The starting design is an 80-residue, three-helix minibinder that rests its first two helices against 4a-hydroxytetrahydrobiopterin dehydratase from a Marinimicrobia bacterium. All structures and outcomes here are computed predictions, not assay measurements.

Starting binder: QNLSDRKIRSLAAMHLKALRDFQRGGVRSPEARKAAREFLALVQDFIRELRAMRRKSAVQRKALRDAKRTARAIQRLLAQ

Target: MDCLCIGYSNNLAFLMFKDLDNWEYENNAISRTFEFSSYLSGVSFLTKVASLADELNHHPDMTLSWCKVHIVLTTHDSGDVTDKDVALAKLCDQHFKD

Predicted structure:
Amino acid sequence: MDCLCIGYSNNLAFLMFKDLDNWEYENNAISRTFEFSSYLSGVSFLTKVASLADELNHHPDMTLSWCKVHIVLTTHDSGDVTDKDVALAKLCDQHFKD
Amino acid sequence: QNLSDRKIRSLAAMHLKALRDFQRGGVRSPEARKAAREFLALVQDFIRELRAMRRKSAVQRKALRDAKRTARAIQRLLAQ
């Protein structure tokens, strides 16, 4: 299980993560904090990300705080980051306008 | 190439995790050996990029040393 997960999903994730700015890797997950000029801009962004997550059937952990949204992505079945995580991270970056 | 020190730390952490997983699981199956060779190529690309940086920070110098050690460790696994 461990070697197959590393050999297939993680190699692609490495390549995709290298091109992904402002995301950090720690504890088998990637994360970014998005900052906004208002609390409600954060709510709007979080709602958009939730819609994308449902569409892809791949859901991040999201924390809304004062004018900030913190997003954590990992693939629980693999216990580490996969290409699905990095793909959604790229979509988050694309939809961030503040 | 403009890899920040924070990005270099993240990539190094990912490489270390992958190395530990290969060491734990071994590289005996054809699939695992293929994956290990592909991982080695990724680490060697990282080494090339770090070497191309002219004035290395302490983080960059440590990452280069660690990446070389990682490459050697994977090579030893593949030689078994």

Binder helix 1 lies across target Phe14, Phe17 and Tyr25, while helix 2 follows the target helix bearing Asn11, Phe14, Leu15 and Lys18. Each design mutates the best binder so far, called the parent sequence, and is compared with it. Only an improvement replaces the parent sequence.

## Design 1

Problem: Binder Ala13 touches target Tyr25, and binder Ala18 touches target Phe14. Is predicted binding up, down or flat after A13K+A18F?

Solution: Down. The binder can no longer be placed reliably. These helix 1 positions may lack room for large side chains, though either mutation could be responsible.

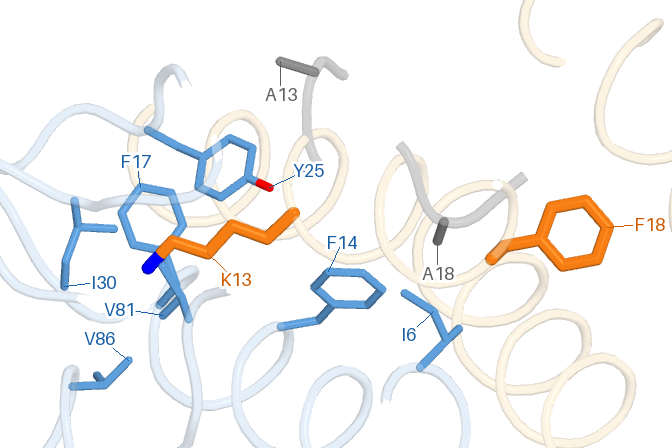
A13K+A18F overlaid on the parent pose near target Phe14, Phe17 and Tyr25, with old side chains gray, new ones orange and target residues blue. Here and below, any dashes link polar atoms that lie close in one sampled model; the text follows the consensus of the predictions, so the two can differ.

## Design 2

Problem: On helix 2, binder Glu31 grazes target Leu4, and binder Glu49 forms a salt bridge with target Lys18. Would E31S+E49H be preferred over the parent sequence?

Solution: No, the parent sequence is predicted to bind better. The variant's placement is uncertain. Losing the charge pair is a plausible cause, but neither mutation is tested alone.

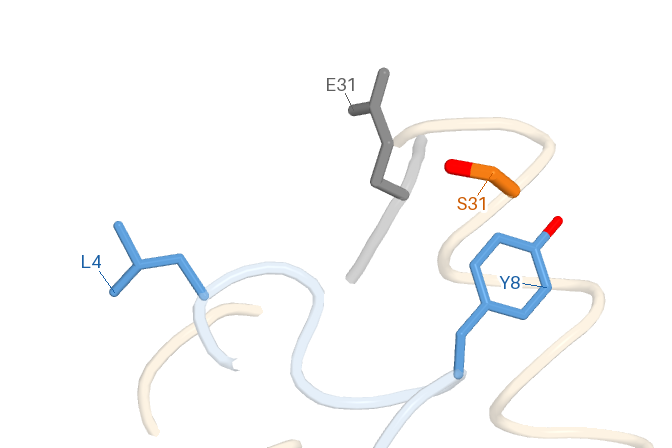
E31S beside target Leu4 and Tyr8.

## Design 3

Problem: Binder Thr70, on helix 3, has no consistent target contact. How would T70I change the interaction?

Solution: It likely wouldn't change predicted binding. Isoleucine also stays clear of the target.

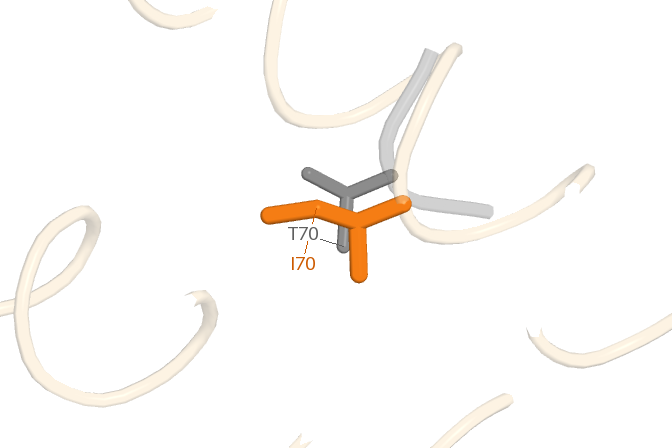
T70I, with no target residue close enough to draw.

## Design 4

Problem: Binder Lys7 hydrogen-bonds to the target backbone at Phe17 and Leu20 and lies against target Phe17 and Lys18. Binder Phe39 meets target Phe14. Is predicted binding up, down or flat after K7Y+F39V?

Solution: Down, with no dependable pose. Tyrosine probably cannot reproduce lysine's bonds to the backbone, although the smaller residue at position 39 may also matter.

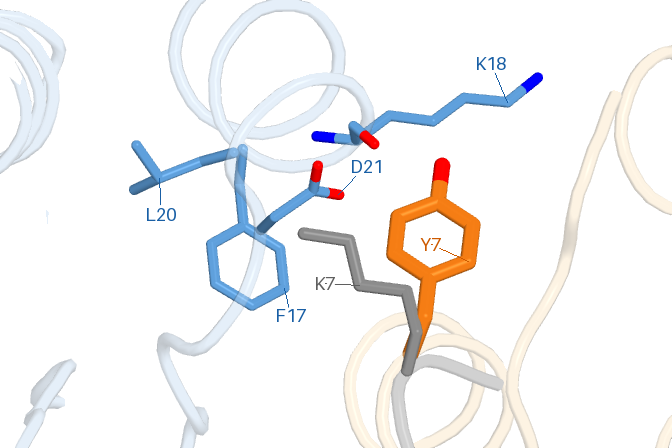
K7Y overlaid on the parent pose near target Phe17, Lys18 and Leu20.

## Design 5

Problem: Binder Gln60, on helix 3, has no regular partner on the target. Would Q60R be preferred over the parent sequence?

Solution: No; neither is predicted to bind better. Arginine finds no partner either. Binder Lys7 gains a hydrogen bond to the backbone of target Lys18, without evident benefit.

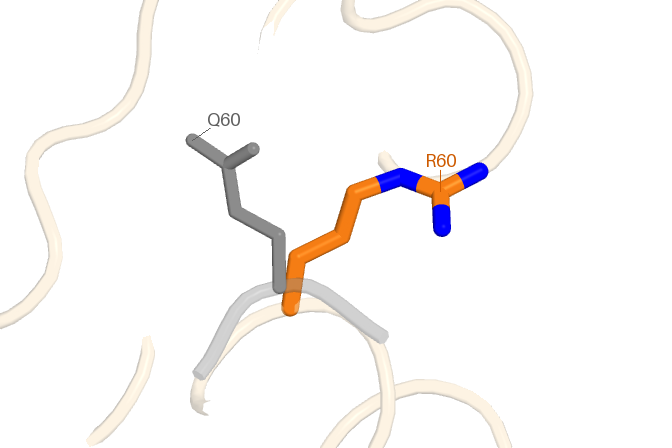
Q60R, with no target residue nearby.

## Design 6

Problem: Binder Arg6, on helix 1, leans on target Glu24 and forms a salt bridge with it. How would R6K change the interaction?

Solution: Little change is predicted. Lysine keeps both contacts, suggesting that either positive side chain serves. Binder Lys17 also adds packing against target Asp80.

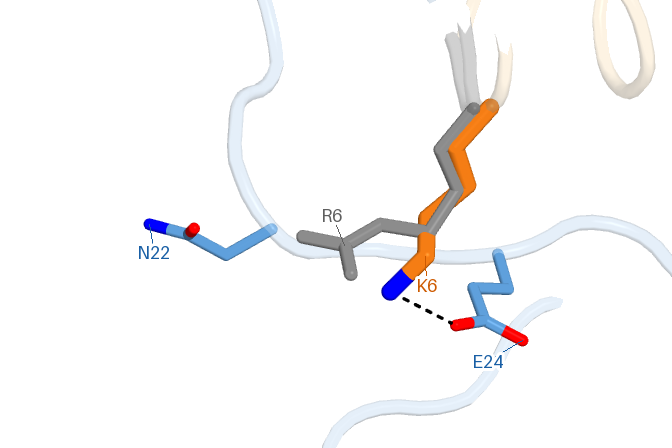
R6K beside target Asn22 and Glu24.

## Design 7

Problem: Binder Ser10 nestles against target Phe17 and Tyr25, hydrogen-bonding to the latter's backbone. Binder Lys17 pairs with target Asp80. Is predicted binding up, down or flat after S10L+K17L?

Solution: Down. No clear binding arrangement emerges. Leucine side chains can supply neither the hydrogen bond nor the salt bridge, and either loss could explain the decline.

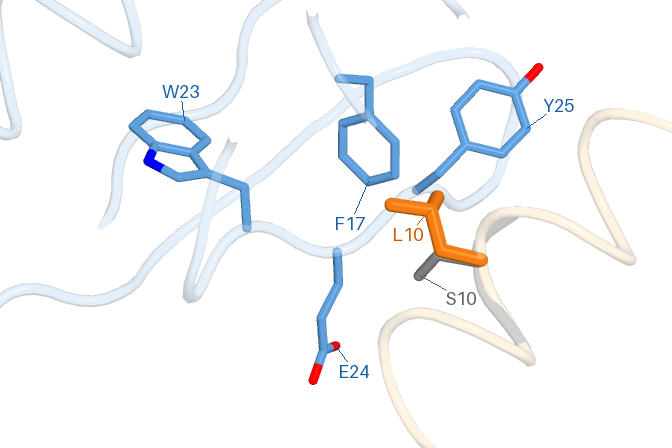
S10L overlaid on the parent pose near target Phe17, Trp23 and Tyr25.

## Design 8

Problem: Binder Phe39, on helix 2, rests against target Phe14. Would F39E be preferred over the parent sequence?

Solution: Yes, it is predicted to bind better, and F39E is carried forward. Glutamate only brushes target Asn11. Target Phe14 gains contact with binder Leu11 and loses it with binder Ala18, while binder Phe22 meets target Gly7. Removing the ring may let the helices settle differently; glutamate's own contacts do not explain the gain.

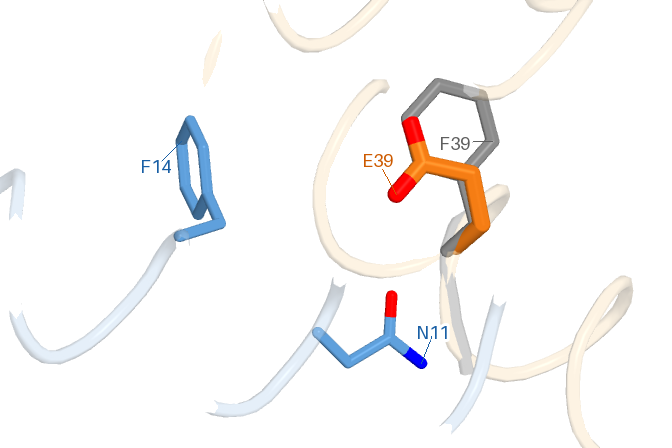
F39E beside target Asn11 and Phe14.

## Design 9

Problem: Binder Ala13 sits against target Tyr25. How would A13V change the interaction?

Solution: It is predicted to weaken it. Valine touches the same ring, so the contacts offer no explanation. Its bulk or its lower preference for helices may be the cost.

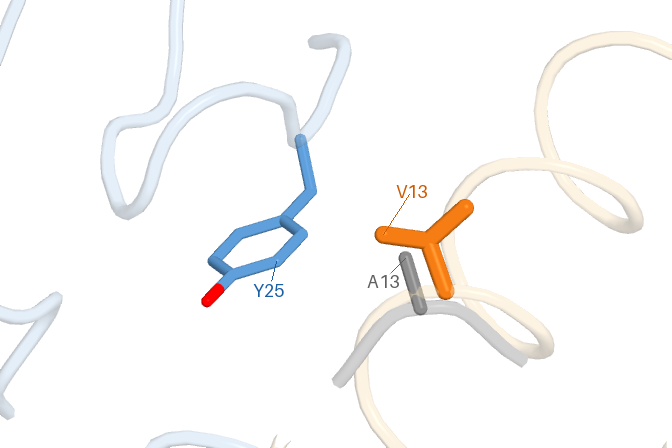
A13V beside target Tyr25.

## Design 10

Problem: Binder Glu39 skims target Asn11, and binder Thr70 lies outside the interface. Is predicted binding up, down or flat after E39R+T70I?

Solution: Up by a large margin, and both mutations join the parent sequence. Arginine hydrogen-bonds to target Asn11 and packs against it and target Phe14, apparently using both its polar tip and its long stem. It is the likely source of the gain, since isoleucine remains out of contact and T70I alone is neutral in Design 3.

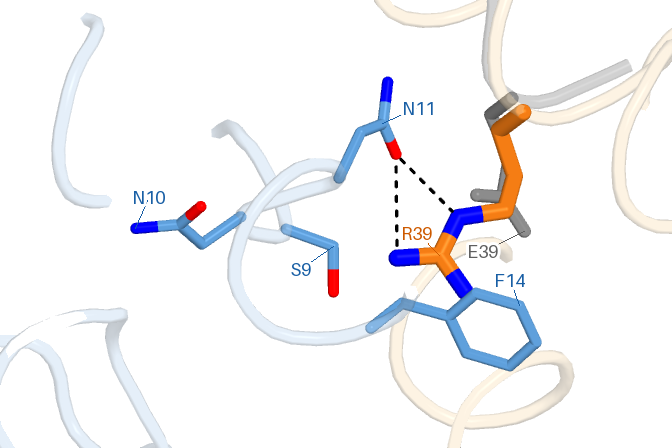
E39R near target Asn10, Asn11 and Phe14.

## Design 11

Problem: Binder Ser10 touches target Phe17 and Tyr25 and bonds to the Tyr25 backbone. Would S10V be preferred over the parent sequence?

Solution: No, the parent sequence is predicted to bind far better. Valine keeps target Phe17 but loses both interactions with Tyr25, suggesting that the small hydroxyl-bearing side chain is important. New contacts from binder Arg6 to target Asn22 and binder Lys17 to target Tyr25 do not compensate.

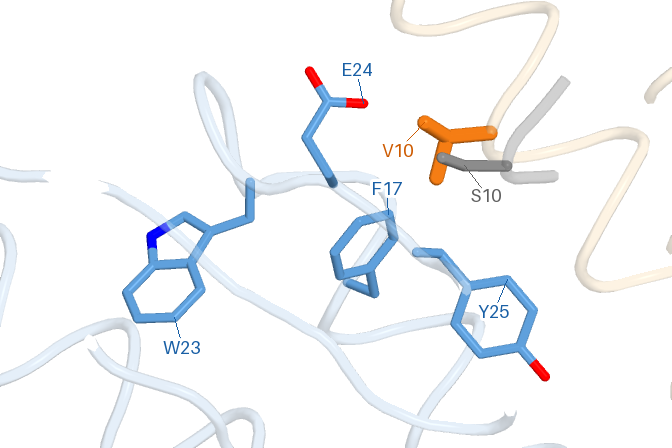
S10V near target Phe17, Trp23 and Tyr25.

## Design 12

Problem: Binder Leu42, on helix 2, covers target Asn11, Phe14 and Leu15. How would L42F change the interaction?

Solution: Modelled binding stays about the same. Phenylalanine reaches the same residues, so the site seems to accept a ring without rewarding it.

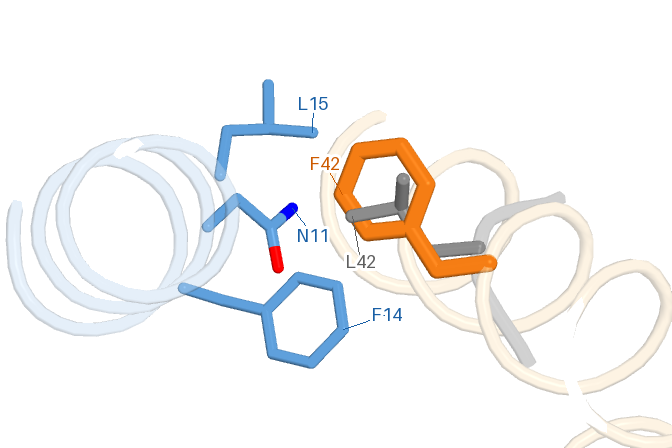
L42F beside target Asn11, Phe14 and Leu15.

## Design 13

Problem: L42H puts a more polar residue where binder Leu42 meets that same patch. Is predicted binding up, down or flat?

Solution: Flat. Histidine retains target Phe14 and Leu15 but not Asn11, and binder Asp21 picks up target Gly7. The ring may provide enough packing to stand in for leucine.

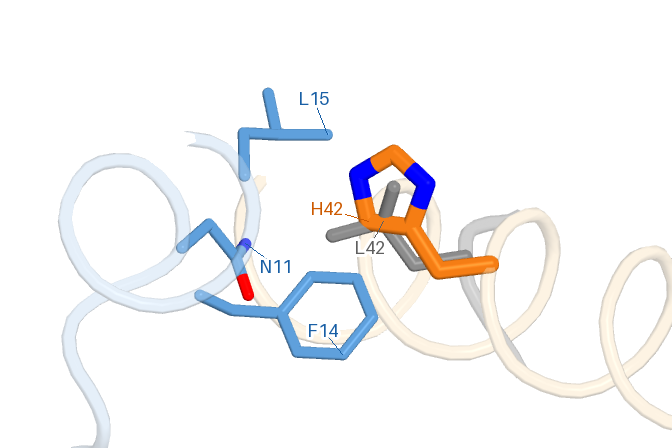
L42H beside target Asn11, Phe14 and Leu15.

## Design 14

Problem: Binder Lys7 runs along target Phe17 and Lys18 and bonds to the target backbone at Phe17 and Leu20. Would K7L be preferred over the parent sequence?

Solution: No, the parent sequence is expected to bind far better. The variant has no convincing pose. Lysine's ammonium group probably anchors helix 1 to backbone carbonyls, which leucine's side chain cannot do.

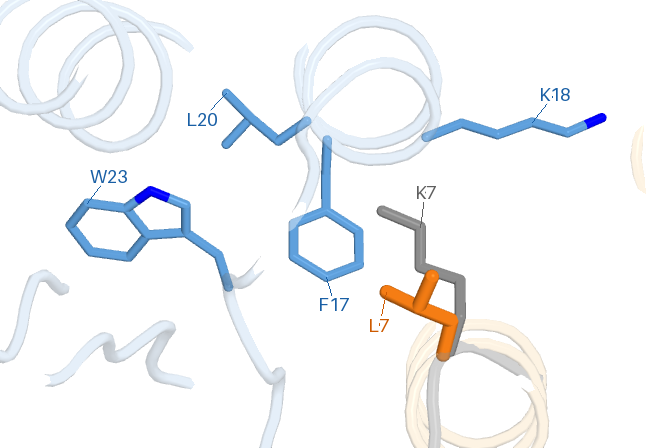
K7L overlaid on the parent pose near target Phe17, Lys18 and Leu20.

## Design 15

Problem: Binder Arg24, on helix 1, just reaches target Ile6. How would R24Y change the interaction?

Solution: It likely wouldn't alter computed binding. Tyrosine makes no lasting contact, and the original touch presumably contributes little.

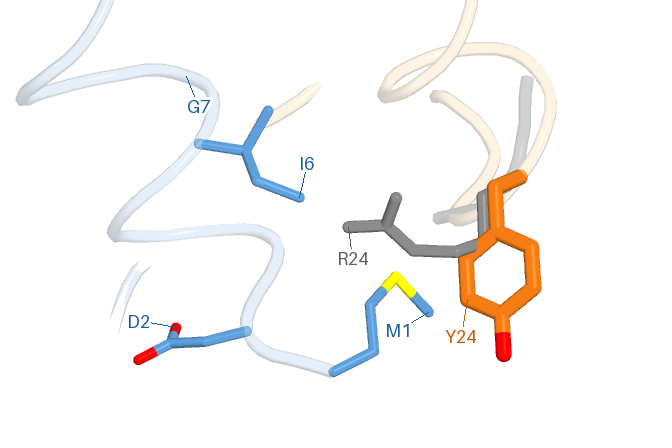
R24Y near target Ile6 and Gly7.

## Design 16

Problem: Binder Met14 sits among target Phe14, Phe17 and Tyr25, while binder Arg39 engages target Asn11 and Phe14. Is predicted binding up, down or flat after M14Y+R39Q?

Solution: Sharply down, and the binder's position becomes uncertain. Rigid tyrosine may fit poorly where flexible methionine adapts, and glutamine lacks arginine's reach. The two effects cannot be separated here.

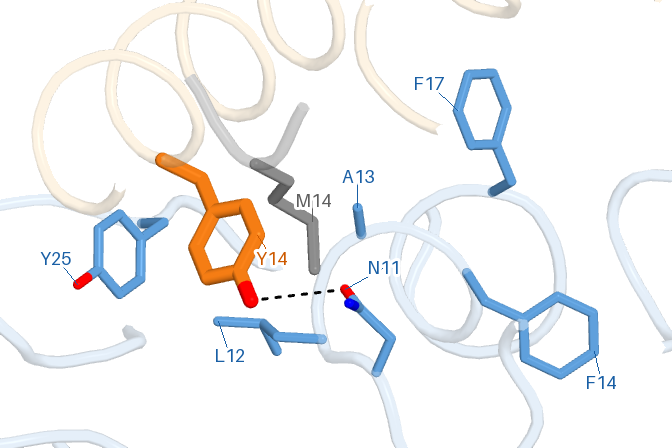
M14Y near target Phe14, Phe17 and Tyr25.

## Design 17

Problem: Binder Ser10 adjoins target Phe17 and bonds to target Tyr25. Binder Asp21 lies near the like charge of target Asp80. Would S10F+D21E be preferred over the parent sequence?

Solution: No, predictions strongly favor the parent sequence, and give the variant no reliable placement. Phenylalanine removes the hydroxyl and adds bulk, which fits the other losses at position 10. Glutamate keeps the negative charge and could contribute too.

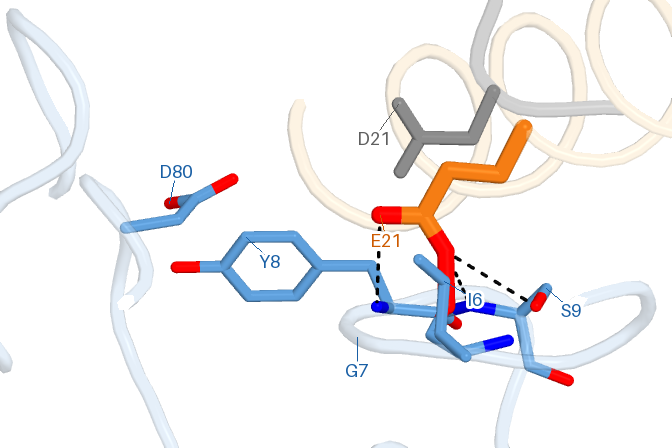
D21E near target Gly7, Tyr8 and Asp80.

## Design 18

Problem: Binder Arg39 lies against target Asn11 and Phe14, hydrogen-bonding to the former. How would R39S change the interaction?

Solution: It is predicted to weaken it greatly. Serine scarcely reaches target Asn11 and loses the bond and packing, presumably because it is too short. Binder Ile70 is still present, which supports crediting arginine in Design 10.

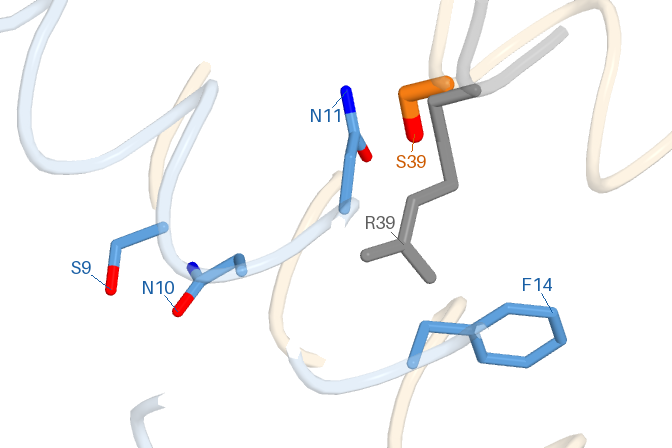
R39S near target Asn10, Asn11 and Phe14.

## Design 19

Problem: In the parent sequence, binder Phe22 lightly touches target Gly7, and binder Glu38 grazes target Asn11. Is predicted binding up, down or flat after F22Y+E38L?

Solution: Flat. Tyrosine brushes target Asn11, and leucine packs against it. Both positions seem peripheral, although opposing effects could cancel.

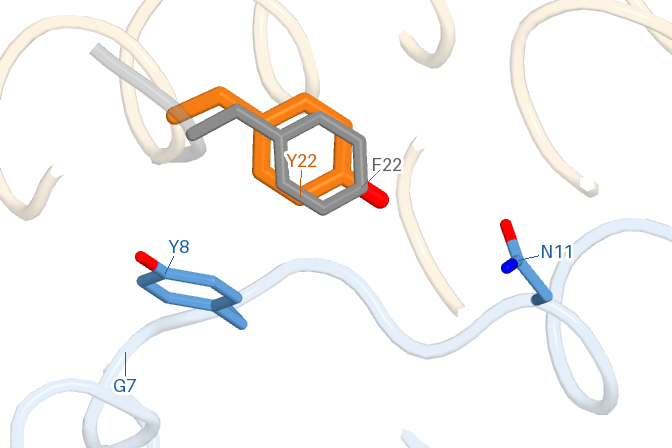
F22Y near target Gly7, Tyr8 and Asn11.

## What the target wants

The best is Design 10, which differs from the start by F39R+T70I and is predicted to bind far better, with a confidently modelled interface.

Final binder: QNLSDRKIRSLAAMHLKALRDFQRGGVRSPEARKAARERLALVQDFIRELRAMRRKSAVQRKALRDAKRIARAIQRLLAQ

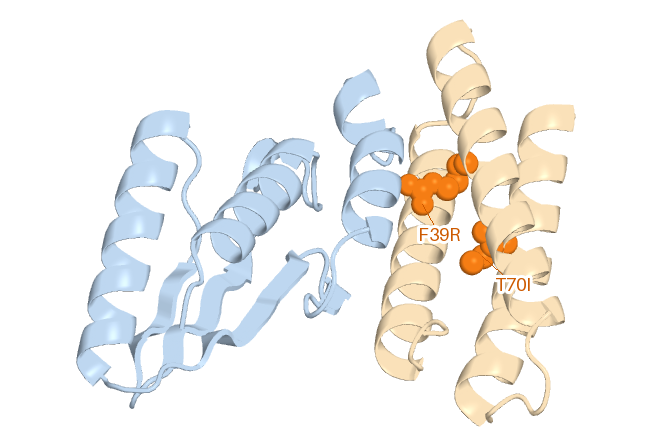
The final complex, with the target pale blue, the binder pale orange and side chains that differ from the start as orange spheres.

The predictions favor packing over target Phe14, Phe17 and Tyr25, flanked by well-placed hydrogen bonds. Single mutations most strongly support three binder residues: Lys7, long and positive, for the target backbone at Phe17 and Leu20; Ser10, small and polar, for the backbone of target Tyr25; and Arg39, which spans target Asn11 and Phe14. At binder position 13, they favor alanine over valine.

Flexible Met14 and the salt-bridging Lys17 and Glu49 also look worth keeping in the binder, though their evidence comes from paired mutations. Binder Leu11 and His15 help cover target Phe14 but are untested. Binder position 6 accepts either arginine or lysine, position 42 accepts leucine, phenylalanine or histidine, and the mutations tried at 24, 60 and 70 make little difference.

The predictions argue against hydrophobic replacements at binder positions 7 and 10, added bulk at 13, and shortening the arginine at 39.